The target is S-adenosylmethionine decarboxylase from Micromonosporaceae.

Target sequence: MTTTTQHPGPGAEPDGRGVDGFGMELLLDLSGCNPDVITSAALLKAWTVTLADAIGMTRWGEPTIAHFGEGDLYGWTVIQLITTSNINVHAVEATGDAYINVFSCRGFDPDAATALSVEFFGATAHHARVIQRRSPGKES

Starting minibinder sequence: MELLELFDGRYTLRRRESPSENFVVYEFEDPETGKKVRVLGVRLPDEDDLAVIFDKGRFIRDPKTAAALARRLERALNR

Predicted starting complex, target first:
Amino acid sequence: MTTTTQHPGPGAEPDGRGVDGFGMELLLDLSGCNPDVITSAALLKAWTVTLADAIGMTRWGEPTIAHFGEGDLYGWTVIQLITTSNINVHAVEATGDAYINVFSCRGFDPDAATALSVEFFGATAHHARVIQRRSPGKES
Amino acid sequence: MELLELFDGRYTLRRRESPSENFVVYEFEDPETGKKVRVLGVRLPDEDDLAVIFDKGRFIRDPKTAAALARRLERALNR
């Protein structure tokens, strides 16, 4: 593995996205996803590996992968730890939606993460939000 | 280009992007109609092959055909 130690905090990320506060989180909601992707634990795991590599993050161990939910909630959840926090998805098989979050105390390119995920899932629409995370009372 | 034979020689490869070593996107175009087809190659973490996914729900569900296409795409990736 050629992965290096994680970069320092705000202002150090080479892709131009800094962290304001403790960390940044991408909340990415996808619709119209390819059913072959969202029903496959192997492809969802491959997505976490692929995304981590593309945004310069190092996975910490193997992901937790579970297939659960009743009725319209049924689908796979994959939780992949990274050395700077986590990459997660819950896919909803009944509707073809996927709910993704990427949380990291190191900066990453949220537009690159969004574009890769939209393409991987074959989503026909998406909504992306980027949130800076800070505990109360910690002004930057 | 070997991938032209997979589409009976109709489609021309217009773009290849590889956001990581585990993921490649091919975009093919039919020069007569302008129709575009995306083909995704994905390396499965526990296997030595690529999975192949056609963009927007067009996919190969037959495991033998999918495996054969994945091997052709993998060889193209290593060029």
């Amino acid at each position: 593995m050629t992965t290096t130690t994680q970069h320092p905090g705000p202002g150090a990320e080479p892709d131009g996205r800094g962290v304001d506060g403790f960390g940044m989180e991408l909340l990415l909601d996808l619709s119209g996803c390819n059913p072959d992707v969202i029903t496959s634990a192997a492809l969802l795991k491959a997505w976490t590996v692929t995304l981590a590599d593309a945004i310069g993050m190092t996975r910490w161990g193997e992901p937790t992968i579970a297939h659960f939910g009743e009725g319209d909630l049924y689908g796979w959840t994959v939780i992949q730890l990274i050395t700077t926090s986590n990459i997660n998805v819950h896919a909803v098989e009944a509707t073809g939606d996927a709910y993704i979050n990427v949380f990291s105390c190191r900066g990453f390119d949220p537009d690159a993460a969004t574009a890769l995920s939209v393409e991987f899932f074959g989503a026909t629409a998406h909504h992306a939000r980027v949130i800076q995370r800070r505990s109360p009372g910690k002004e930057s | 280009m070997e991938l032209l034979e997979l589409f009976d020689g109709r489609y021309t490869l217009r773009r290849r992007e590889s956001p990581s070593e585990n993921f490649v996107v091919y975009e093919f175009e039919d020069p007569e109609t302008g129709k575009k087809v995306r083909v995704l190659g994905v390396r499965l973490p526990d296997e030595d092959d690529l999975a192949v996914i056609f963009d927007k729900g067009r996919f190969i569900r037959d495991p033998k055909t999918a495996a054969a296409l994945a091997r052709r795409l993998e060889r193209a990736l290593n060029r």

Every structure and binding outcome here is a prediction from a modeled interface, with nothing measured in the lab.

## E21L, F23L and F59V

The first variant makes three replacements in the starting binder. Glu21 grazes the target's Asp53, Phe23 rests against its Thr50, Leu116 and Phe120, and Phe59 leans on its Asp36.

Adding E21L, F23L and F59V should make binding weaker. The variant has no reliable placement on the target, and the blame can't be assigned to any one replacement. The starting sequence remains the working design.

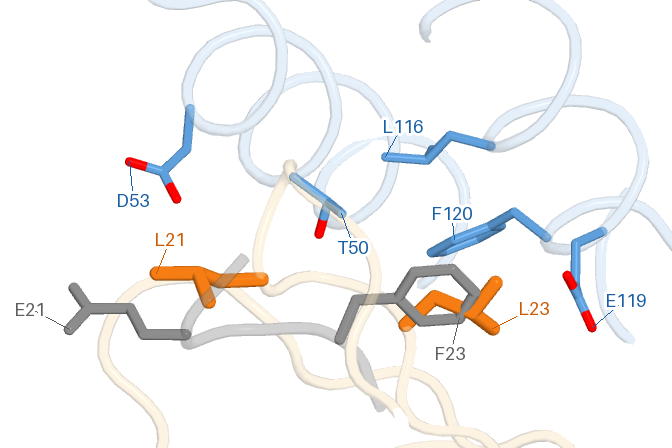
F23L and E21L overlaid on the earlier pose, with old side chains in gray, new ones in orange, and target Thr50, Asp53, Leu116, Glu119 and Phe120 in blue. Dashes in these pictures mark polar contacts in a single prediction; the discussion ignores those that don't recur across predictions.

## R38W

Arg38, on the binder's third strand, lies against the target's Glu119 and forms a salt bridge with it.

The predicted effect of R38W is strongly unfavorable for binding, so arginine stays. No clear bound structure emerges. Tryptophan offers plenty of surface but no positive charge, so losing the salt bridge is a likely cause.

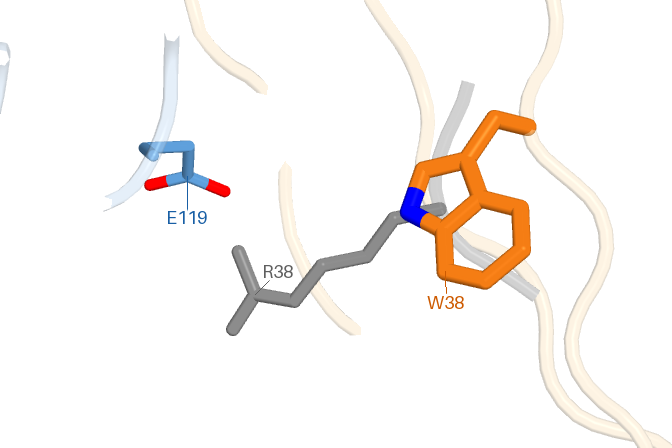
R38W overlaid on the earlier pose, beside target Glu119.

## L40F

Let's talk about L40F. The binder's Leu40 sits on the same strand and also touches target Glu119.

This replacement is expected to hurt binding, and it is dropped. The new contacts are uncertain, but a rigid aromatic ring may fit poorly in a space that suits leucine.

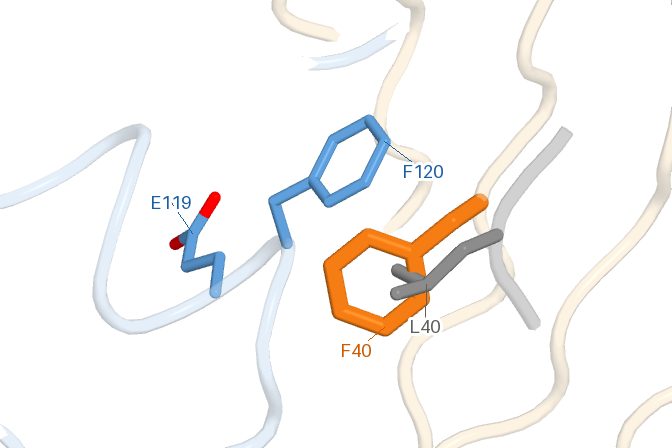
L40F with target Glu119 and Phe120.

## F23S

This variant changes only Phe23, the binder's second-strand residue that covers target Thr50, Leu116 and Phe120.

With F23S in place, predicted binding falls, and the binder finds no convincing position. A small, polar serine probably leaves this largely hydrophobic patch uncovered. Phenylalanine stays.

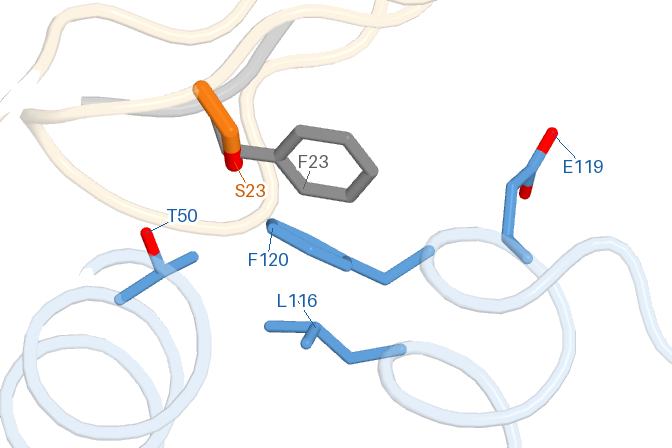
F23S overlaid on the earlier pose, near target Thr50, Leu116, Glu119 and Phe120.

## S18E, N22D and F59A

In a binder loop, Ser18 makes no lasting contact and Asn22 brushes target Val49 and Thr50. Phe59, on the binder's fifth strand, rests on target Asp36.

Together, S18E, N22D and F59A should weaken binding, and none is kept. The bound arrangement is unresolved. Two added negative charges may be unwelcome near the target's acidic residues, though shrinking residue 59 could also matter.

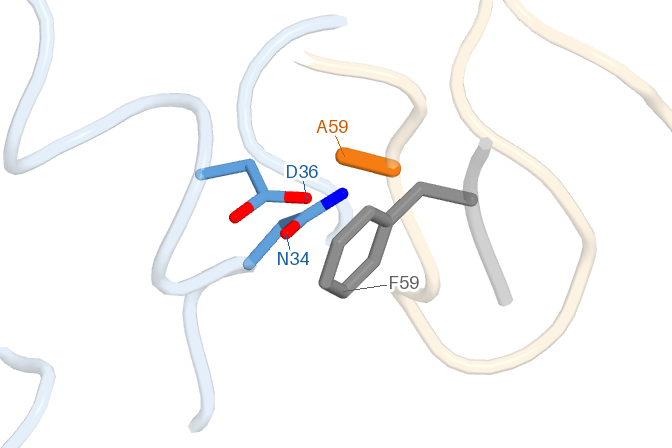
F59A overlaid on the earlier pose, near target Asn34 and Asp36.

## R61Q

The binder's loop residue Arg61 only just reaches target Asp36.

The modeled effect of R61Q is roughly neutral for binding. Glutamine makes a similarly faint contact with target Ser40, which suggests the arginine's charge contributes little here. The working design keeps Arg61.

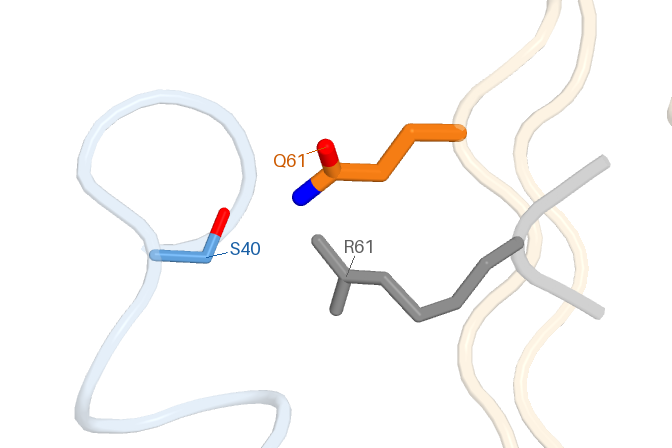
R61Q near target Ser40, with the old binder overlaid on the new pose.

## N22F, F23W and V42E

Let's take N22F, F23W and V42E together. Binder Asn22 skims target Val49 and Thr50, while binder Phe23 covers the Thr50, Leu116 and Phe120 patch. Val42, on the binder's third strand, sits against target Leu43 and Phe120.

The trio is predicted to hurt binding badly and is discarded. There is no trustworthy pose to inspect. Burying glutamate against two hydrophobic residues is a plausible cost, but the larger rings could contribute too.

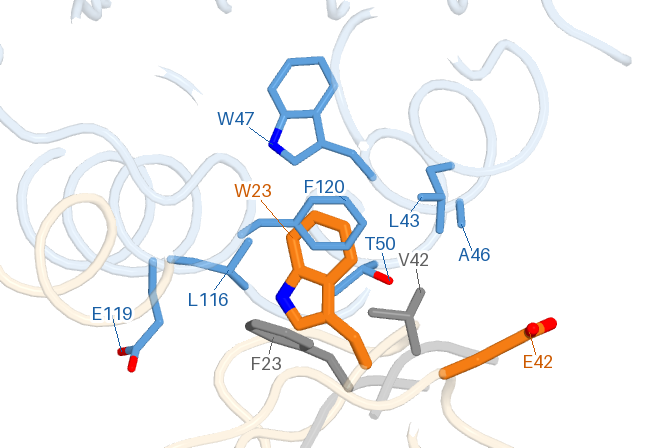
F23W and V42E overlaid on the earlier pose, among target residues including Leu43, Thr50, Leu116 and Phe120.

## N22G

Here the binder's Asn22 changes alone, giving up a side chain at a position that scarcely meets target Val49 and Thr50.

With N22G in place, computed binding falls, so the working design is unchanged. The pose is uncertain, and such faint contacts hardly explain the loss. Glycine may loosen the loop that positions neighboring Phe23.

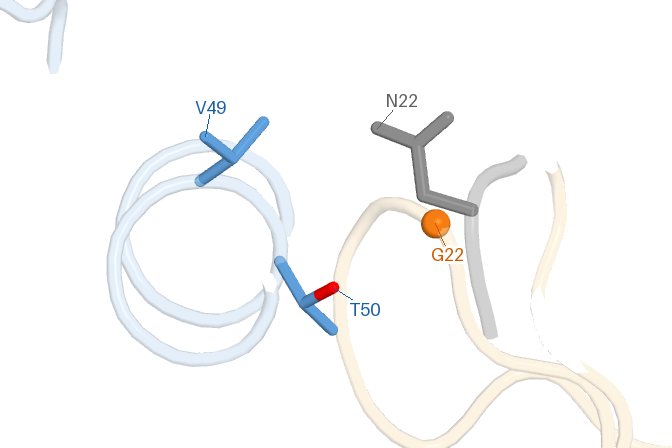
N22G overlaid on the earlier pose, beside target Val49 and Thr50.

## D55P

Asp55 lies in the loop between the binder's fourth and fifth strands, with no consistent target contact.

Adding D55P should make binding tighter, and it joins the working design. Proline makes no steady contact either, but binder Leu40 now reaches target Phe120. Proline may stiffen the turn, or removing a negative charge may help near an acidic surface.

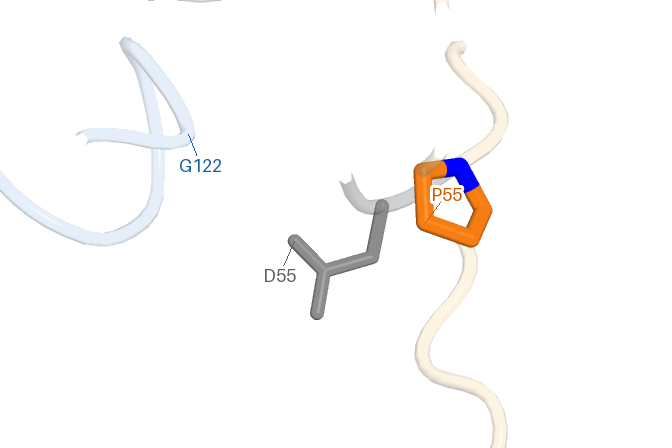
D55P with target Gly122.

## P19L, S20Q and V42I

The binder's loop residue Pro19 lightly touches target Ala54 and Leu116, and its neighbor Ser20 rests on target Asp53. Binder Val42 meets target Leu43 and Phe120.

The predicted effect of P19L, S20Q and V42I is strongly unfavorable for binding, and all are dropped. No dependable complex emerges. Each replacement adds bulk, so crowding is plausible, though its location is unknown.

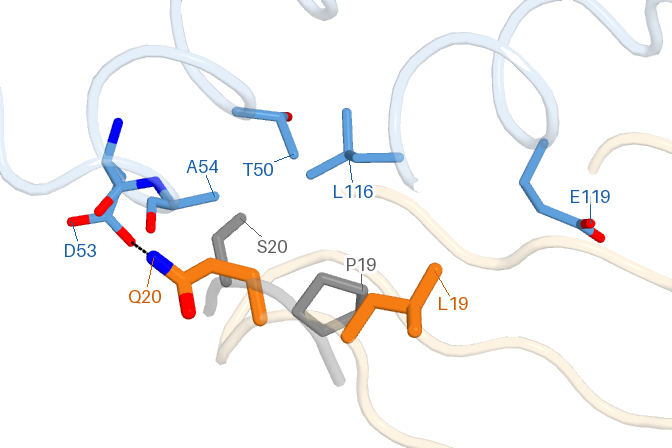
S20Q and P19L with target Thr50, Asp53, Ala54, Leu116 and Glu119.

## V42G

Let's talk about V42G, which removes the binder side chain lying against target Leu43 and Phe120.

It is expected to hurt binding severely, so valine stays. The variant can't be placed with confidence. Glycine offers no hydrophobic side chain and is a poor strand former, so both packing and the sheet may suffer.

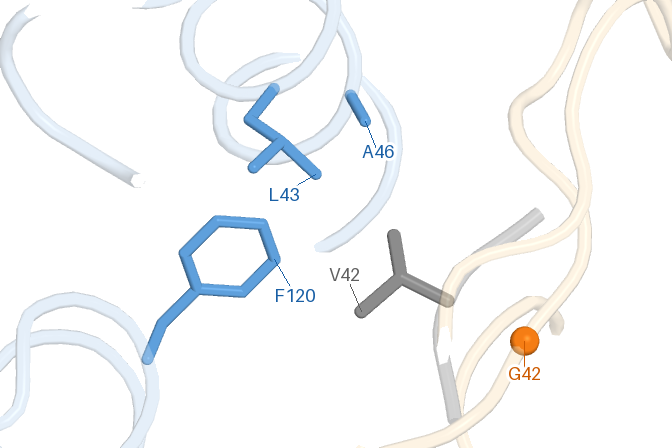
V42G overlaid on the earlier pose, near target Leu43, Ala46 and Phe120.

## R38Y

This variant puts tyrosine in place of binder Arg38, the salt-bridge partner of target Glu119.

With R38Y in place, predicted binding falls sharply, and no settled pose appears. Tyrosine can donate a hydrogen bond, but like tryptophan it is bulky and uncharged, and probably a poor substitute for an ion pair. It is not kept.

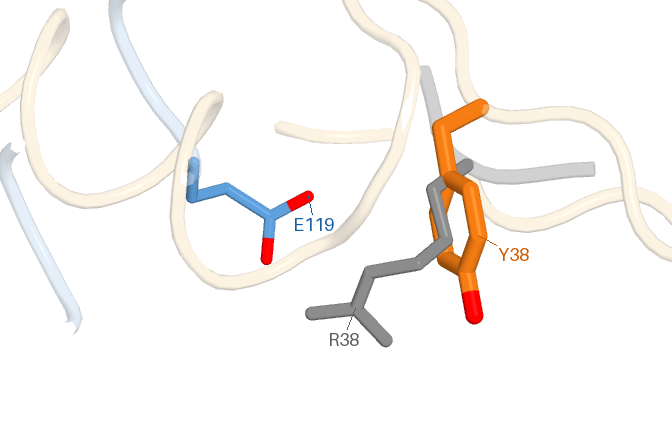
R38Y overlaid on the earlier pose, beside target Glu119.

## I53F

In the working design, Ile53 on the fourth strand nestles against target Val37 and Leu43.

Adding I53F should make binding much weaker, so isoleucine remains. The new contacts can't be read reliably. Both residues are hydrophobic, which points to size or shape as the likely problem.

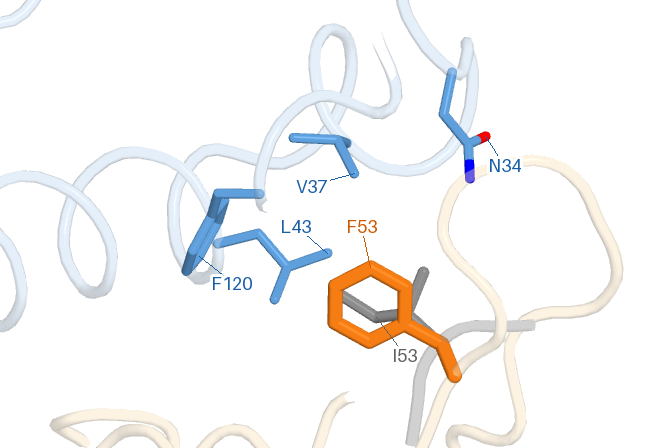
I53F with target Asn34, Val37, Leu43 and Phe120.

## N22F

Phenylalanine now comes alone to binder position 22, where asparagine grazes target Val49 and Thr50.

The computed effect of N22F is about neutral for binding, and it is not carried forward. The ring lies against target Val49, Thr50 and Asp53. Binder Ser20 gains contact with target Thr50, binder Phe23 reaches target Glu119, and binder Glu21 makes a backbone hydrogen bond to target Asp53. Extra contacts need not improve a design, perhaps because loop strain offsets them.

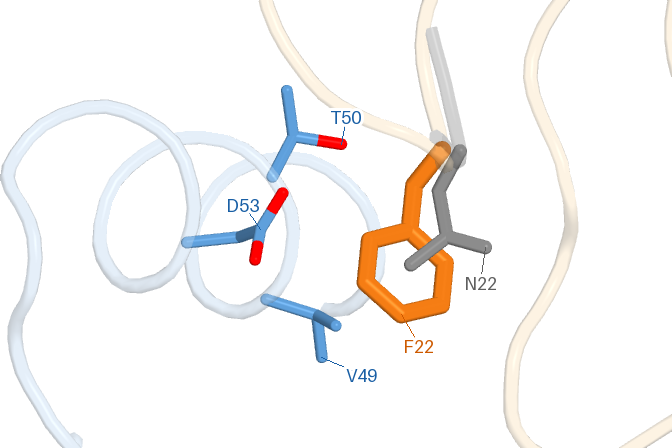
N22F with target Val49, Thr50 and Asp53.

## F23N, P45R and F54Q

Let's look at F23N, P45R and F54Q. Binder Phe23 covers target Thr50, Leu116 and Phe120, the binder's loop residue Pro45 sits against target Lys45, Ala46 and Val49, and binder Phe54 brushes target Asn34.

The combination is predicted to hurt binding greatly and is set aside. Its placement is unclear. Losing the ring at 23 echoes F23S, and arginine may repel target Lys45, but these effects can't be separated.

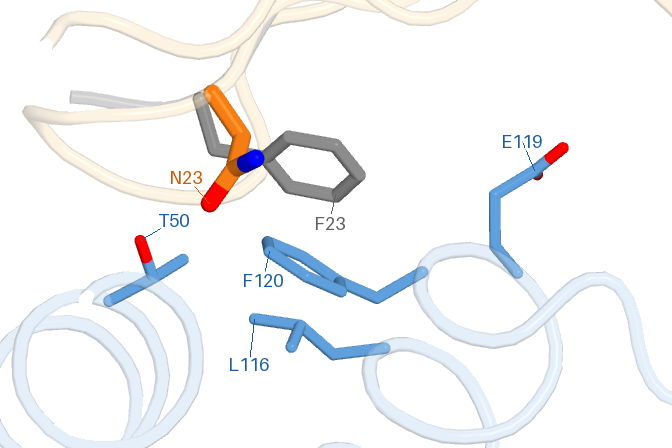
F23N overlaid on the earlier pose, near target Thr50, Leu116, Glu119 and Phe120.

## F59V

Binder Phe59, which leans on target Asp36, has so far changed only alongside other residues.

With F59V alone in place, predicted binding rises, and the working design adopts it. Valine touches target Asp36 and Leu43 and makes a backbone hydrogen bond to Asp36. Binder Glu21 and Pro55 gain backbone hydrogen bonds to target Asp53 and Asn34, respectively, and binder Lys56 bonds to the backbone of target Gly122. Binder Ile53 loses contact with target Leu43.

A compact, strand-favoring valine may let the fifth strand approach more closely. This also suggests that the first variant suffers from E21L, F23L or both, although that variant lacks Pro55.

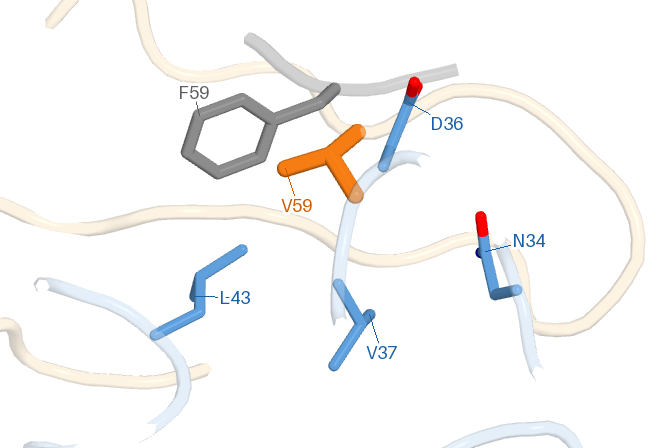
F59V with target Asn34, Asp36, Val37 and Leu43.

## N22D, F23Y and R43I

Binder Asn22 skims target Val49 and Thr50, binder Phe23 occupies its usual hydrophobic patch, and Arg43 on the binder's third strand just reaches target Ala46.

Adding N22D, F23Y and R43I should make binding weaker, and none is kept. The binder adopts a different pose. Its Asp22 forms a salt bridge with target Lys45, and its Ile43 grazes target Ala42. Its Tyr23 touches target Lys45 and Val49 and hydrogen-bonds to target Arg59. These contacts apparently don't make up for leaving the original arrangement.

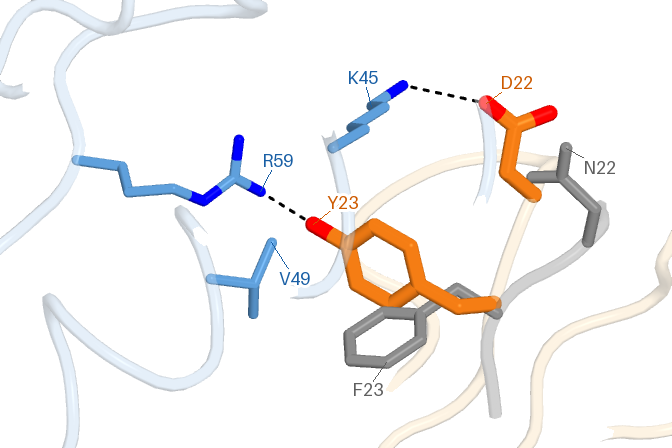
F23Y and N22D near target Lys45, Val49 and Arg59, with the old binder overlaid on the new pose.

## R38K, G41A and A70Y

Binder Arg38 pairs with target Glu119. Neither Gly41 on the binder's third strand nor Ala70 on its second helix has a lasting target contact.

The predicted effect of R38K, G41A and A70Y is favorable for binding, and all three enter the working design. Lysine preserves both the packing and the salt bridge with Glu119, while Ala41 and Tyr70 make no steady target contact. Binder Leu40 and Leu44 lose contact with target Glu119 and Leu43, respectively. The contacts don't explain the gain. A steadier binder fold is possible, but no single replacement can take the credit.

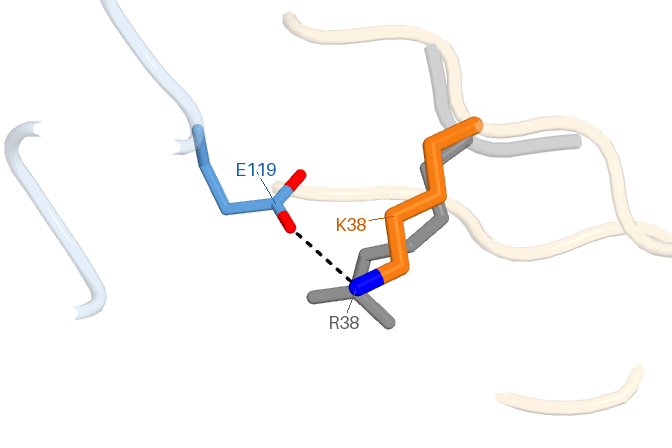
R38K with target Glu119.

## What the target wants

The best design carries R38K, G41A, D55P, F59V and A70Y. It has a confidently modeled interface and is predicted to bind far better than the start.

Final sequence: MELLELFDGRYTLRRRESPSENFVVYEFEDPETGKKVKVLAVRLPDEDDLAVIFPKGRVIRDPKTAAALYRRLERALNR

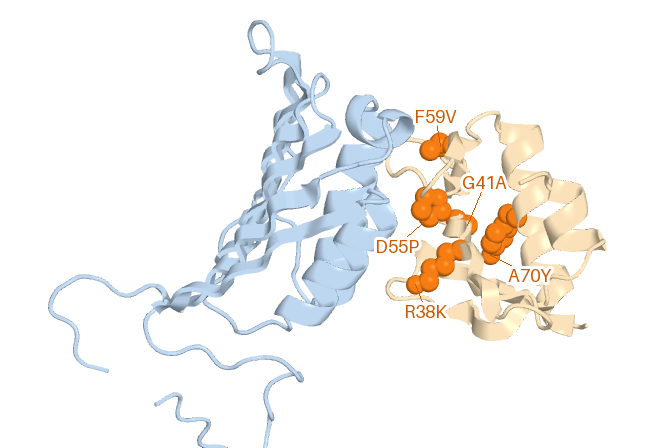
The final complex, with the target in pale blue, the binder in pale orange, and side chains that differ from the start as orange spheres.

The predictions favor a closely fitted hydrophobic center, with binder Phe23, Leu40, Val42 and Ile53 gathered around target Phe120. Phenylalanine suits position 23, where it also covers target Thr50 and Leu116, while aliphatic side chains suit the other three.

Around that center, they favor complementary charges. Binder position 38 does best with lysine or arginine facing target Glu119. In the final model, binder Asp46 also pairs with target Lys45 and binder Arg58 with target Asp36, though neither is tested by replacement. Proline at binder position 55 and valine at 59 each improve predicted binding, and that stretch ends up making backbone hydrogen bonds to target Asn34 and Asp36.

In the binder, the predictions argue against aromatic rings at 38, 40 and 53, a small polar residue at 23, and glycine at 22 or 42.